# Side-chain edits in a nanobody against a PIN domain-containing protein

The target is a PIN domain-containing protein from Sphingomonadaceae.

Target sequence, possibly one domain of the protein: MFVLDASVLLALLLGEAGTRQVAAAVRGAEMSIVNLCEVITKLAEGGADPDAVYGIAISYGVRVQAFREAHAIEVARLRPLTKHLGLSLGDRTCLAQGRFSALPILTADARMASADIGLDIRMIR

Starting nanobody, numbered sequentially rather than by an antibody scheme: AVQLQASGGGFVQPGGSLRLSCAASGFTFRLPSMGWFRQAPGKEREFVSAINLRLDLTYYADSVKGRFTISRDNSKNTVYLQMNSLRAEDTATYYCAALFVDDSPSGDTTIKFYWGQGTQVTVSS

Predicted structure:
Amino acid sequence: MFVLDASVLLALLLGEAGTRQVAAAVRGAEMSIVNLCEVITKLAEGGADPDAVYGIAISYGVRVQAFREAHAIEVARLRPLTKHLGLSLGDRTCLAQGRFSALPILTADARMASADIGLDIRMIR
Amino acid sequence: AVQLQASGGGFVQPGGSLRLSCAASGFTFRLPSMGWFRQAPGKEREFVSAINLRLDLTYYADSVKGRFTISRDNSKNTVYLQMNSLRAEDTATYYCAALFVDDSPSGDTTIKFYWGQGTQVTVSS
């Protein structure tokens, strides 16, 4: 069971080489609504209907997680610990979700995997 | 210019079948995915089915699972939607869609979502 950032779902959507096994890991994985918003935004900028993108994401089997007060506080606490990596609010949301769910994080972003904050963060390679 | 040529729509009685096709041409970008969306009068466009052409993974909306099958030919630039056991609620304009990736020399990857012209499917006695 994993927590996904936006980069993993995008990589799968784009069919990037070496992502076949990622499709299995995505089914049933958690994804913050904030990270899903990033994916929807990216595709909408390219002309997709946001509701249509949401439907596609659900068909992949992701479990969407609400963003709550505890996430907002943890995201703020993570800023000084990750500032040198340039992690966005969305990236830090994914880290917070992984911490709260006690689950490993999947990412395609090496900056995420470089975070030395006591979390299990794995590249999808 | 990118062209998505959708065909195969028509008038059919409930319980009947139709096969839609969509051919993509006129592109220089990578084409990782193609799919089908539909829009009934007065409703939002909704996801029907998609195929990840690189990974050969197929996805379906719950409302069509078991009745519709997405496939492709060996050229990988044409997809089909086999629609069986058609119902009145399947009446809609069906749009082929494609996800393209434009890899910029500057390192930014641009995702484009491109819509074809719709083809009408009418299911009525």
């Amino acid at each position: 069971m994993f927590v996904l950032d936006a980069s993993v779902l995008l990589a799968l959507l784009l069919g990037e080489a070496g992502t076949r096994q990622v499709a299995a890991a995505v089914r049933g994985a958690e994804m913050s609504i904030v990270n899903l918003c990033e994916v929807i935004t990216k595709l909408a900028e390219g002309g997709a209907d946001p509701d249509a993108v949401y439907g596609i994401a659900i068909s992949y089997g992701v479990r969407v997680q609400a963003f709550r007060e505890a996430h907002a506080i943890e995201v703020a606490r993570l800023r000084p610990l990750t500032k040198h990596l340039g992690l966005s609010l969305g990236d830090r949301t994914c880290l917070a979700q992984g911490r709260f769910s006690a689950l490993p994080i999947l990412t395609a972003d090496a900056r995420m995997a470089s975070a030395d904050i006591g979390l299990d963060i794995r590249m999808i390679r | 210019a990118v062209q998505l040529q959708a065909s195969g729509g028509g008038f059919v009685q409930p319980g009947g079948s139709l096969r839609l096709s969509c051919a993509a041409s006129g592109f220089t970008f990578r084409l990782p995915s193609m799919g089908w969306f539909r829009q009934a009068p007065g409703k939002e466009r909704e996801f029907v089915s998609a195929i990840n052409l690189r990974l050969d993974l197929t996805y379906y909306a719950d409302s069509v699972k078991g009745r519709f099958t997405i496939s492709r030919d060996n050229s990988k630039n044409t997809v089909y939607l086999q629609m069986n056991s058609l119902r009145a609620e399947d009446t809609a304009t069906y749009y082929c869609a494609a996800l393209f990736v434009d890899d910029s020399p500057s390192g930014d990857t641009t995702i484009k979502f491109y819509w074809g012209q719709g083809t009408q499917v009418t299911v009525s006695s």

All structures and binding effects described here come from computation, not measurement.

## Asparagine 52 to valine

For the asparagine 52 to valine mutant, the predicted strength of binding grows. In the binder's CDR2 loop, Asn52 hydrogen-bonds to the backbone of target Leu12, whereas valine only grazes target Leu12 and Gly15. The contacts do not explain the gain, though a small nonpolar side chain may be easier to bury beside these leucines than an amide. This mutant becomes the current lead.

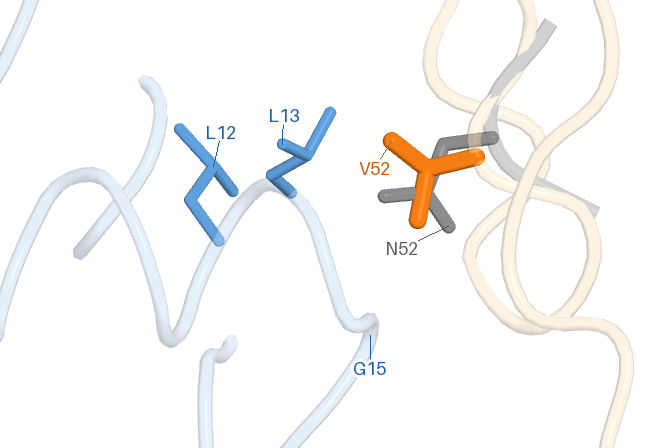
Asparagine 52 (gray) to valine (orange), with target Leu12, Leu13 and Gly15 in blue. In every panel, a dashed line is a polar contact in that particular model; only those that persist from model to model count as bonds in the text.

## Isoleucine 111 to valine

Modelling isoleucine 111 to valine suggests far poorer binding to the target. Ile111 in CDR3 rests against target Leu14 and Lys42; valine meets target Leu43 instead. The extra carbon of isoleucine seems necessary to fill this site, and a new hydrogen bond from the backbone of binder Thr109 to target Lys42 does not compensate.

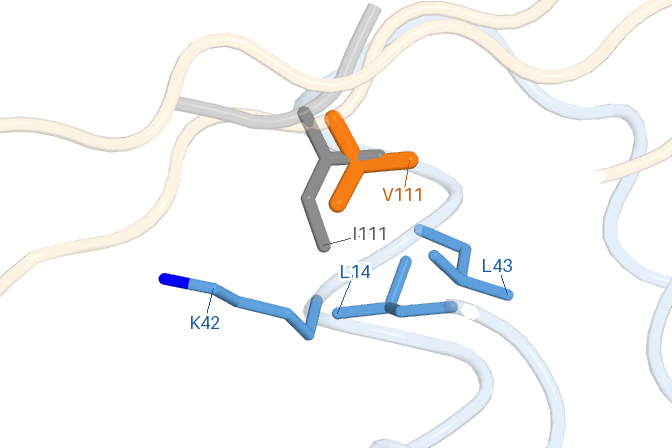
Isoleucine 111 to valine, with target Leu14, Lys42 and Leu43.

## Proline 32 to valine

Changing proline 32 to valine leaves predicted binding about as strong, and the edit is not kept. Either residue at this CDR1 position lies against target Leu14, so both plausibly supply enough nonpolar surface. Elsewhere, added CDR2 packing may offset the loss of hydrogen bonds from binder Arg30 and Ser33 to the target backbone.

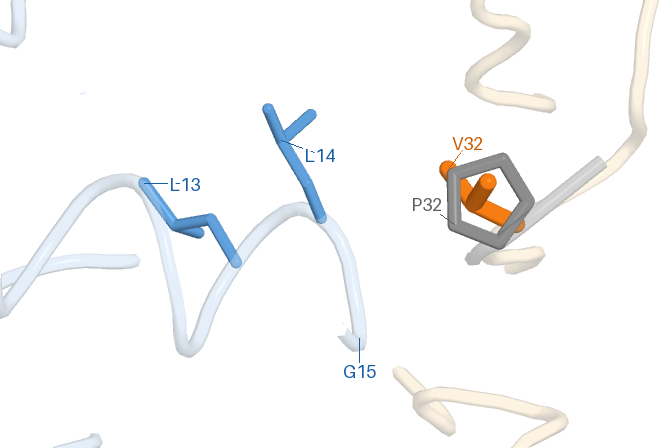
Proline 32 to valine, with target Leu13, Leu14 and Gly15.

## Phenylalanine 113 to leucine

For phenylalanine 113 to leucine, the prediction is greatly weakened binding relative to the current lead. Phe113 in CDR3 packs against target Gly47 and Ala48 and shares a main-chain hydrogen bond with target Gly46. The mutant cannot be placed reliably on the target, which suggests that leucine, although hydrophobic, cannot replace the broad, flat ring.

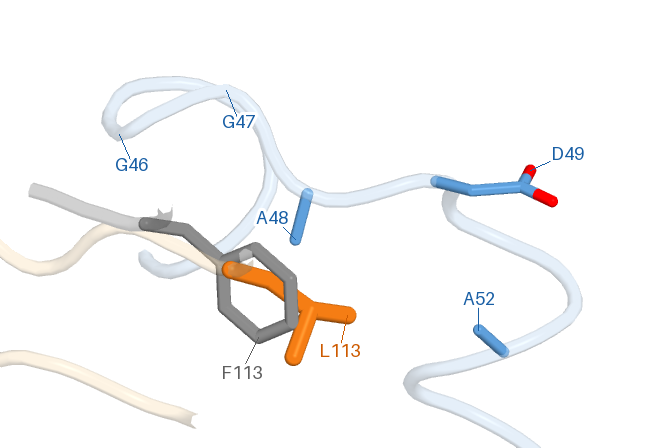
Phenylalanine 113 to leucine, with target Gly46, Gly47 and Ala48.

## Leucine 55 to threonine

The leucine 55 to threonine mutant is predicted to bind far more strongly than the current lead, and replaces it. This CDR2 residue hydrogen-bonds through its backbone to target Arg20 both before and after. Elsewhere, binder Val52 now settles against target Leu13, while binder Phe113 exchanges target Gly47 for Leu43 and Gly46. The smaller, polar threonine may therefore let the whole binder seat better.

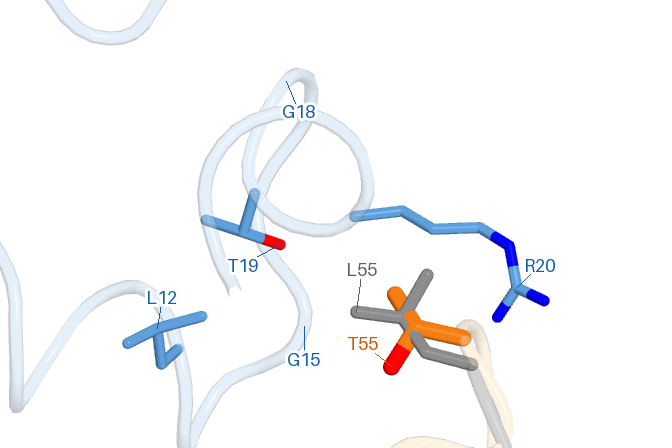
Leucine 55 to threonine, with target Gly15, Thr19 and Arg20.

## Lysine 112 to leucine

With lysine 112 to leucine, the computed strength of binding persists, and the current lead stays. Both side chains at this CDR3 position only brush target Gly46, so the charge probably matters little. Binder Phe113 loses its packing with target Leu43 and Gly46, and binder Arg54 its hydrogen bond to target Glu16, at no evident cost.

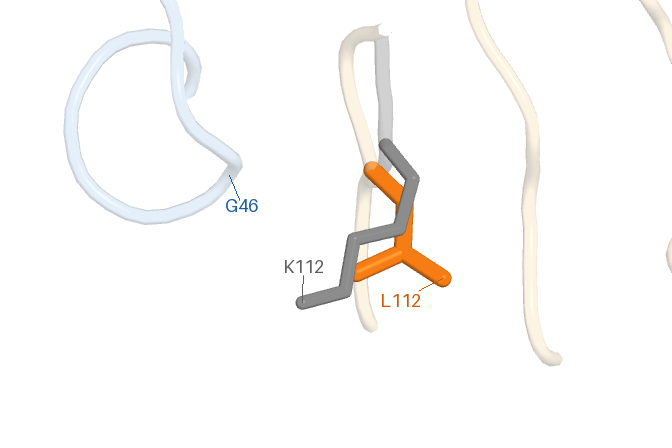
Lysine 112 to leucine, with target Gly46.

## Serine 33 to glutamine

Modelling serine 33 to glutamine points to much poorer binding. Ser33 in CDR1 hydrogen-bonds to the backbone of target Leu13; glutamine keeps that bond and adds another to target Tyr60. Among other shifts, however, binder Val52 loses its packing against target Leu13. The longer side chain may crowd this region at a cost that the extra bond cannot repay.

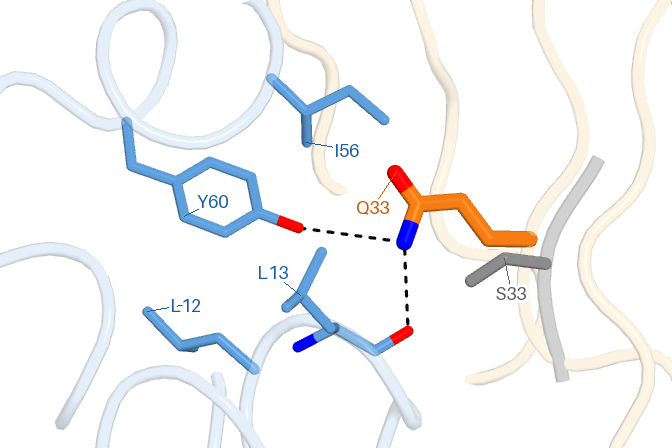
Serine 33 to glutamine, with target Leu12, Leu13, Ile56 and Tyr60.

## Threonine 55 to aspartate

Changing threonine 55 to aspartate leaves the nanobody a far weaker predicted binder. The hydrogen bond from this residue's backbone to target Arg20 disappears, and aspartate merely skims target Thr19 and Arg20. Binder Val52 also slips off target Leu13. No salt bridge forms despite the nearby arginine, so the carboxylate may shed water without gaining a partner.

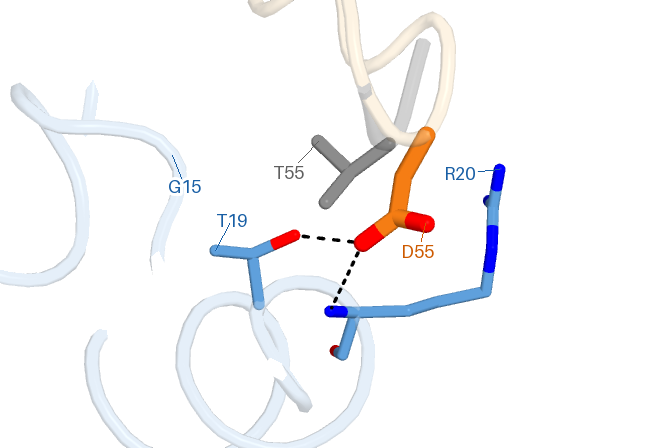
Threonine 55 to aspartate, with target Gly15, Thr19 and Arg20.

## Valine 52 to aspartate

For valine 52 to aspartate, the prediction is sharply weakened binding relative to the current lead. Val52 sits against target Leu13, whereas the mutant yields no dependable bound arrangement. A likely reason is the cost of burying a charge beside leucine side chains and backbone carbonyls.

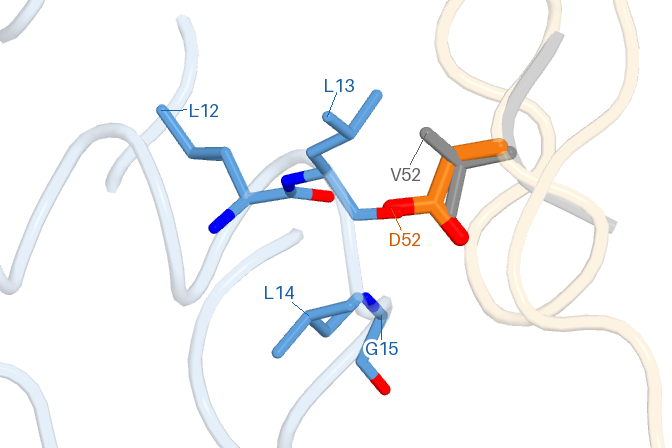
Valine 52 to aspartate, overlaid on the earlier design's pose, with target Leu12, Leu13, Leu14 and Gly15.

## Arginine 30 to lysine

The arginine 30 to lysine mutant is little different from the current lead in predicted binding, and is not adopted. Arg30 in CDR1 has only a glancing contact with target Leu14, and lysine makes no lasting contact. This fits a peripheral position that accepts either positive side chain.

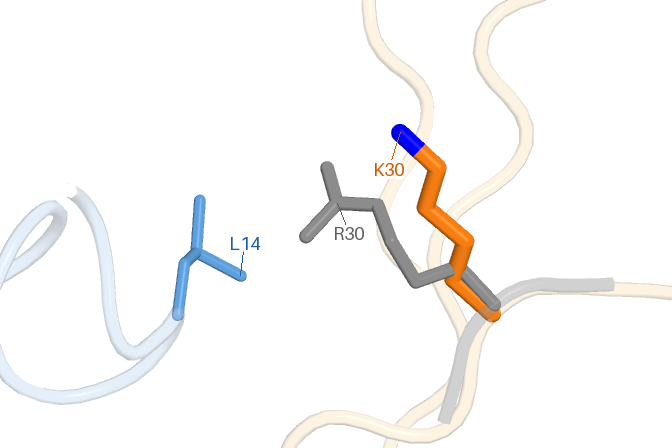
Arginine 30 to lysine, with target Leu14.

## Valine 101 to isoleucine

For the valine 101 to isoleucine mutant, the expected strength of binding shrinks. Val101 in CDR3 scarcely reaches target Leu14, while isoleucine packs against it. Binder Phe113 and Arg54 lose contacts, but the same losses are tolerated with lysine 112 to leucine, so the contacts leave this decline unexplained.

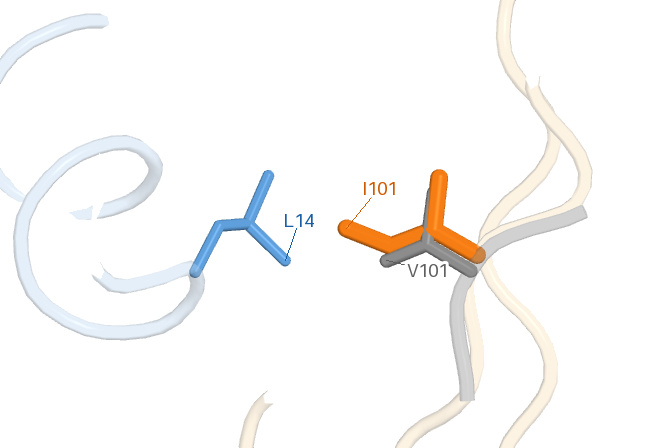
Valine 101 to isoleucine, with target Leu14.

## Phenylalanine 113 to glycine

Modelling phenylalanine 113 to glycine suggests far poorer binding. In the current lead, Phe113 nestles among target Leu43, Gly46, Ala48, Val53 and Ile56. Glycine removes the side chain and frees the backbone, and no trustworthy complex emerges. Together with the leucine mutant at this position, this implies that the ring is a hydrophobic anchor.

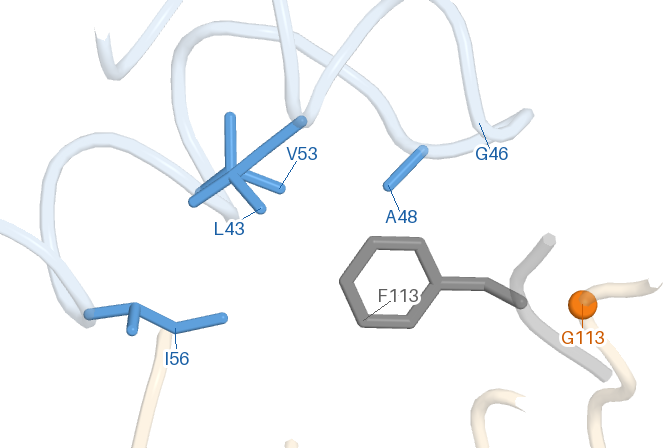
Phenylalanine 113 to glycine, overlaid on the earlier design's pose, with target Leu43, Gly46, Ala48, Val53 and Ile56.

## Valine 52 to tyrosine

Changing valine 52 to tyrosine leaves a much weaker binder in the prediction. Valine fits against target Leu13, but with tyrosine the binder's placement becomes uncertain. The ring is probably too large for a site so near the target backbone. Of the four residues compared here, the favored one is both compact and nonpolar.

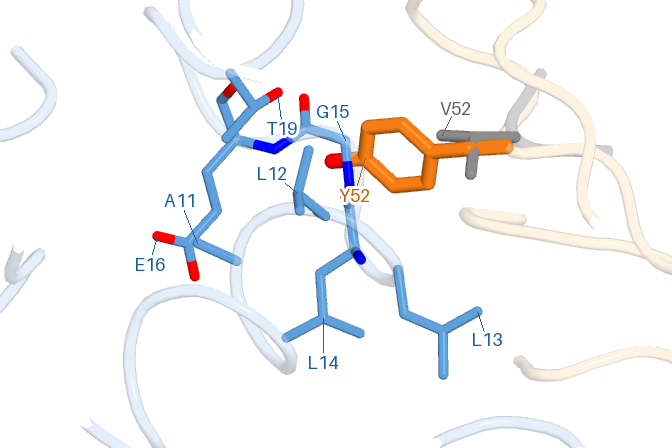
Valine 52 to tyrosine, overlaid on the earlier design's pose, with target Ala11 through Glu16 and Thr19.

## Serine 33 to glycine

For serine 33 to glycine, the computed result is weakened binding relative to the current lead. The hydrogen bond to the backbone of target Leu13 is lost, and glycine holds no stable contact. That bond also vanishes in the tolerated proline 32 to valine mutant, so lost volume or added flexibility may contribute. Serine seems to strike a balance between glycine and glutamine.

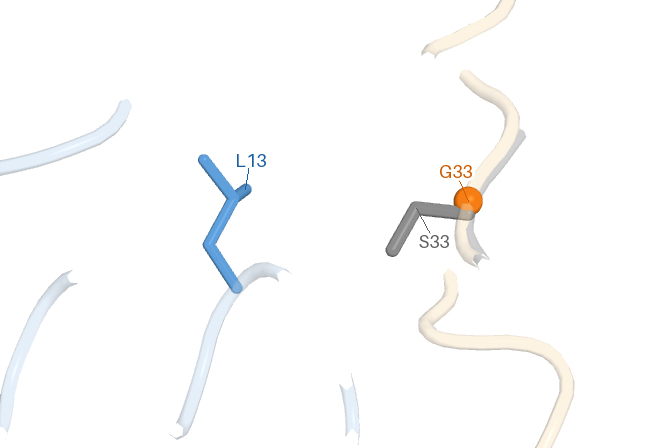
Serine 33 to glycine, with target Leu13.

## Arginine 54 to lysine

The arginine 54 to lysine mutant is predicted to bind about as well as the current lead, which is retained. Arg54 in CDR2 hydrogen-bonds to the backbone of target Gly15 and Glu16, whereas lysine only grazes Gly15. These bonds apparently contribute little, perhaps because water replaces them readily.

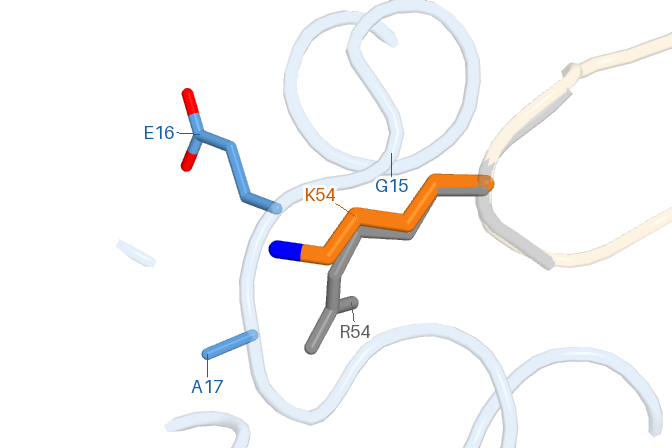
Arginine 54 to lysine, with target Gly15, Glu16 and Ala17.

## Aspartate 56 to glutamate

With aspartate 56 to glutamate, the predicted strength of binding holds roughly steady, and the edit is not kept. Asp56 in CDR2 lightly touches target Arg20, and the longer glutamate finds no consistent partner. Neither acid forms a salt bridge with the target, which may be why length makes little difference.

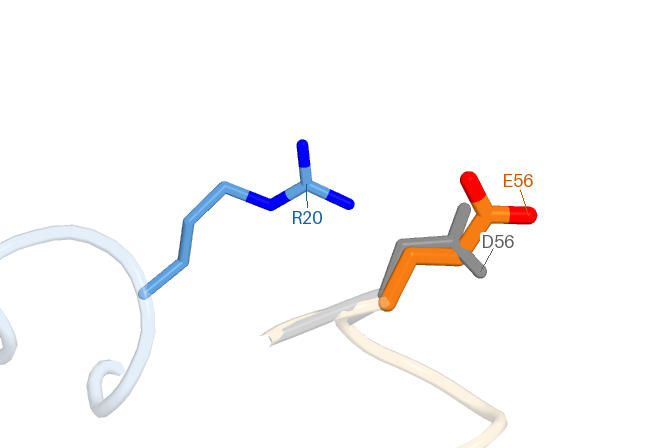
Aspartate 56 to glutamate, with target Arg20.

## What the target wants from a binder

The best design overall carries asparagine 52 to valine and leucine 55 to threonine. It is predicted to bind far better than the starting nanobody, and its interface is modelled with confidence.

Final sequence: AVQLQASGGGFVQPGGSLRLSCAASGFTFRLPSMGWFRQAPGKEREFVSAIVLRTDLTYYADSVKGRFTISRDNSKNTVYLQMNSLRAEDTATYYCAALFVDDSPSGDTTIKFYWGQGTQVTVSS

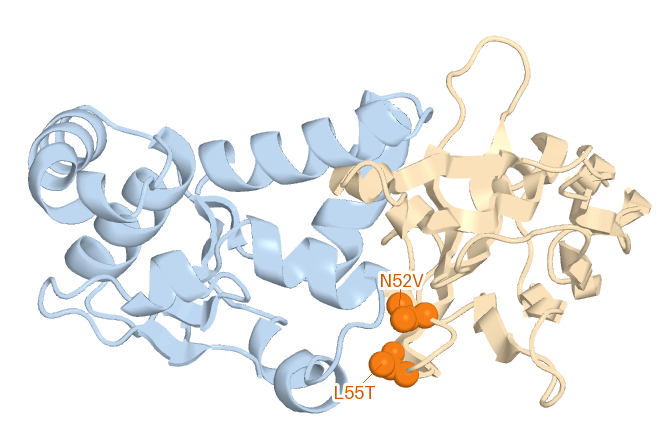
The final complex, with the target pale blue, the binder pale orange, and the edited side chains Val52 and Thr55 as orange spheres.

The predictions favor firm hydrophobic anchoring by CDR3: an aromatic phenylalanine at binder position 113 among target Leu43, Ala48, Val53 and Ile56, and an isoleucine at 111 against target Leu14 and Lys42. Around target Leu13 and Arg20 they favor small, uncharged binder residues, namely a nonpolar valine at 52, a hydrogen-bonding serine at 33 and a threonine at 55. Binder Phe37, Phe47 and Tyr59 cover the target helix from Ala52 to Tyr60, although their importance is untested.

Binder positions 30, 32, 54, 56 and 112 each tolerate the one edit tried, without clear gain. The predictions argue against shrinking the side chain at 111 or 113, placing aspartate at 52 or 55, removing the side chain at 33, and adding bulk at 33, 52 or 101. Overall, they appear to favor side chains that fit the available space over those that simply add a contact or a hydrogen bond.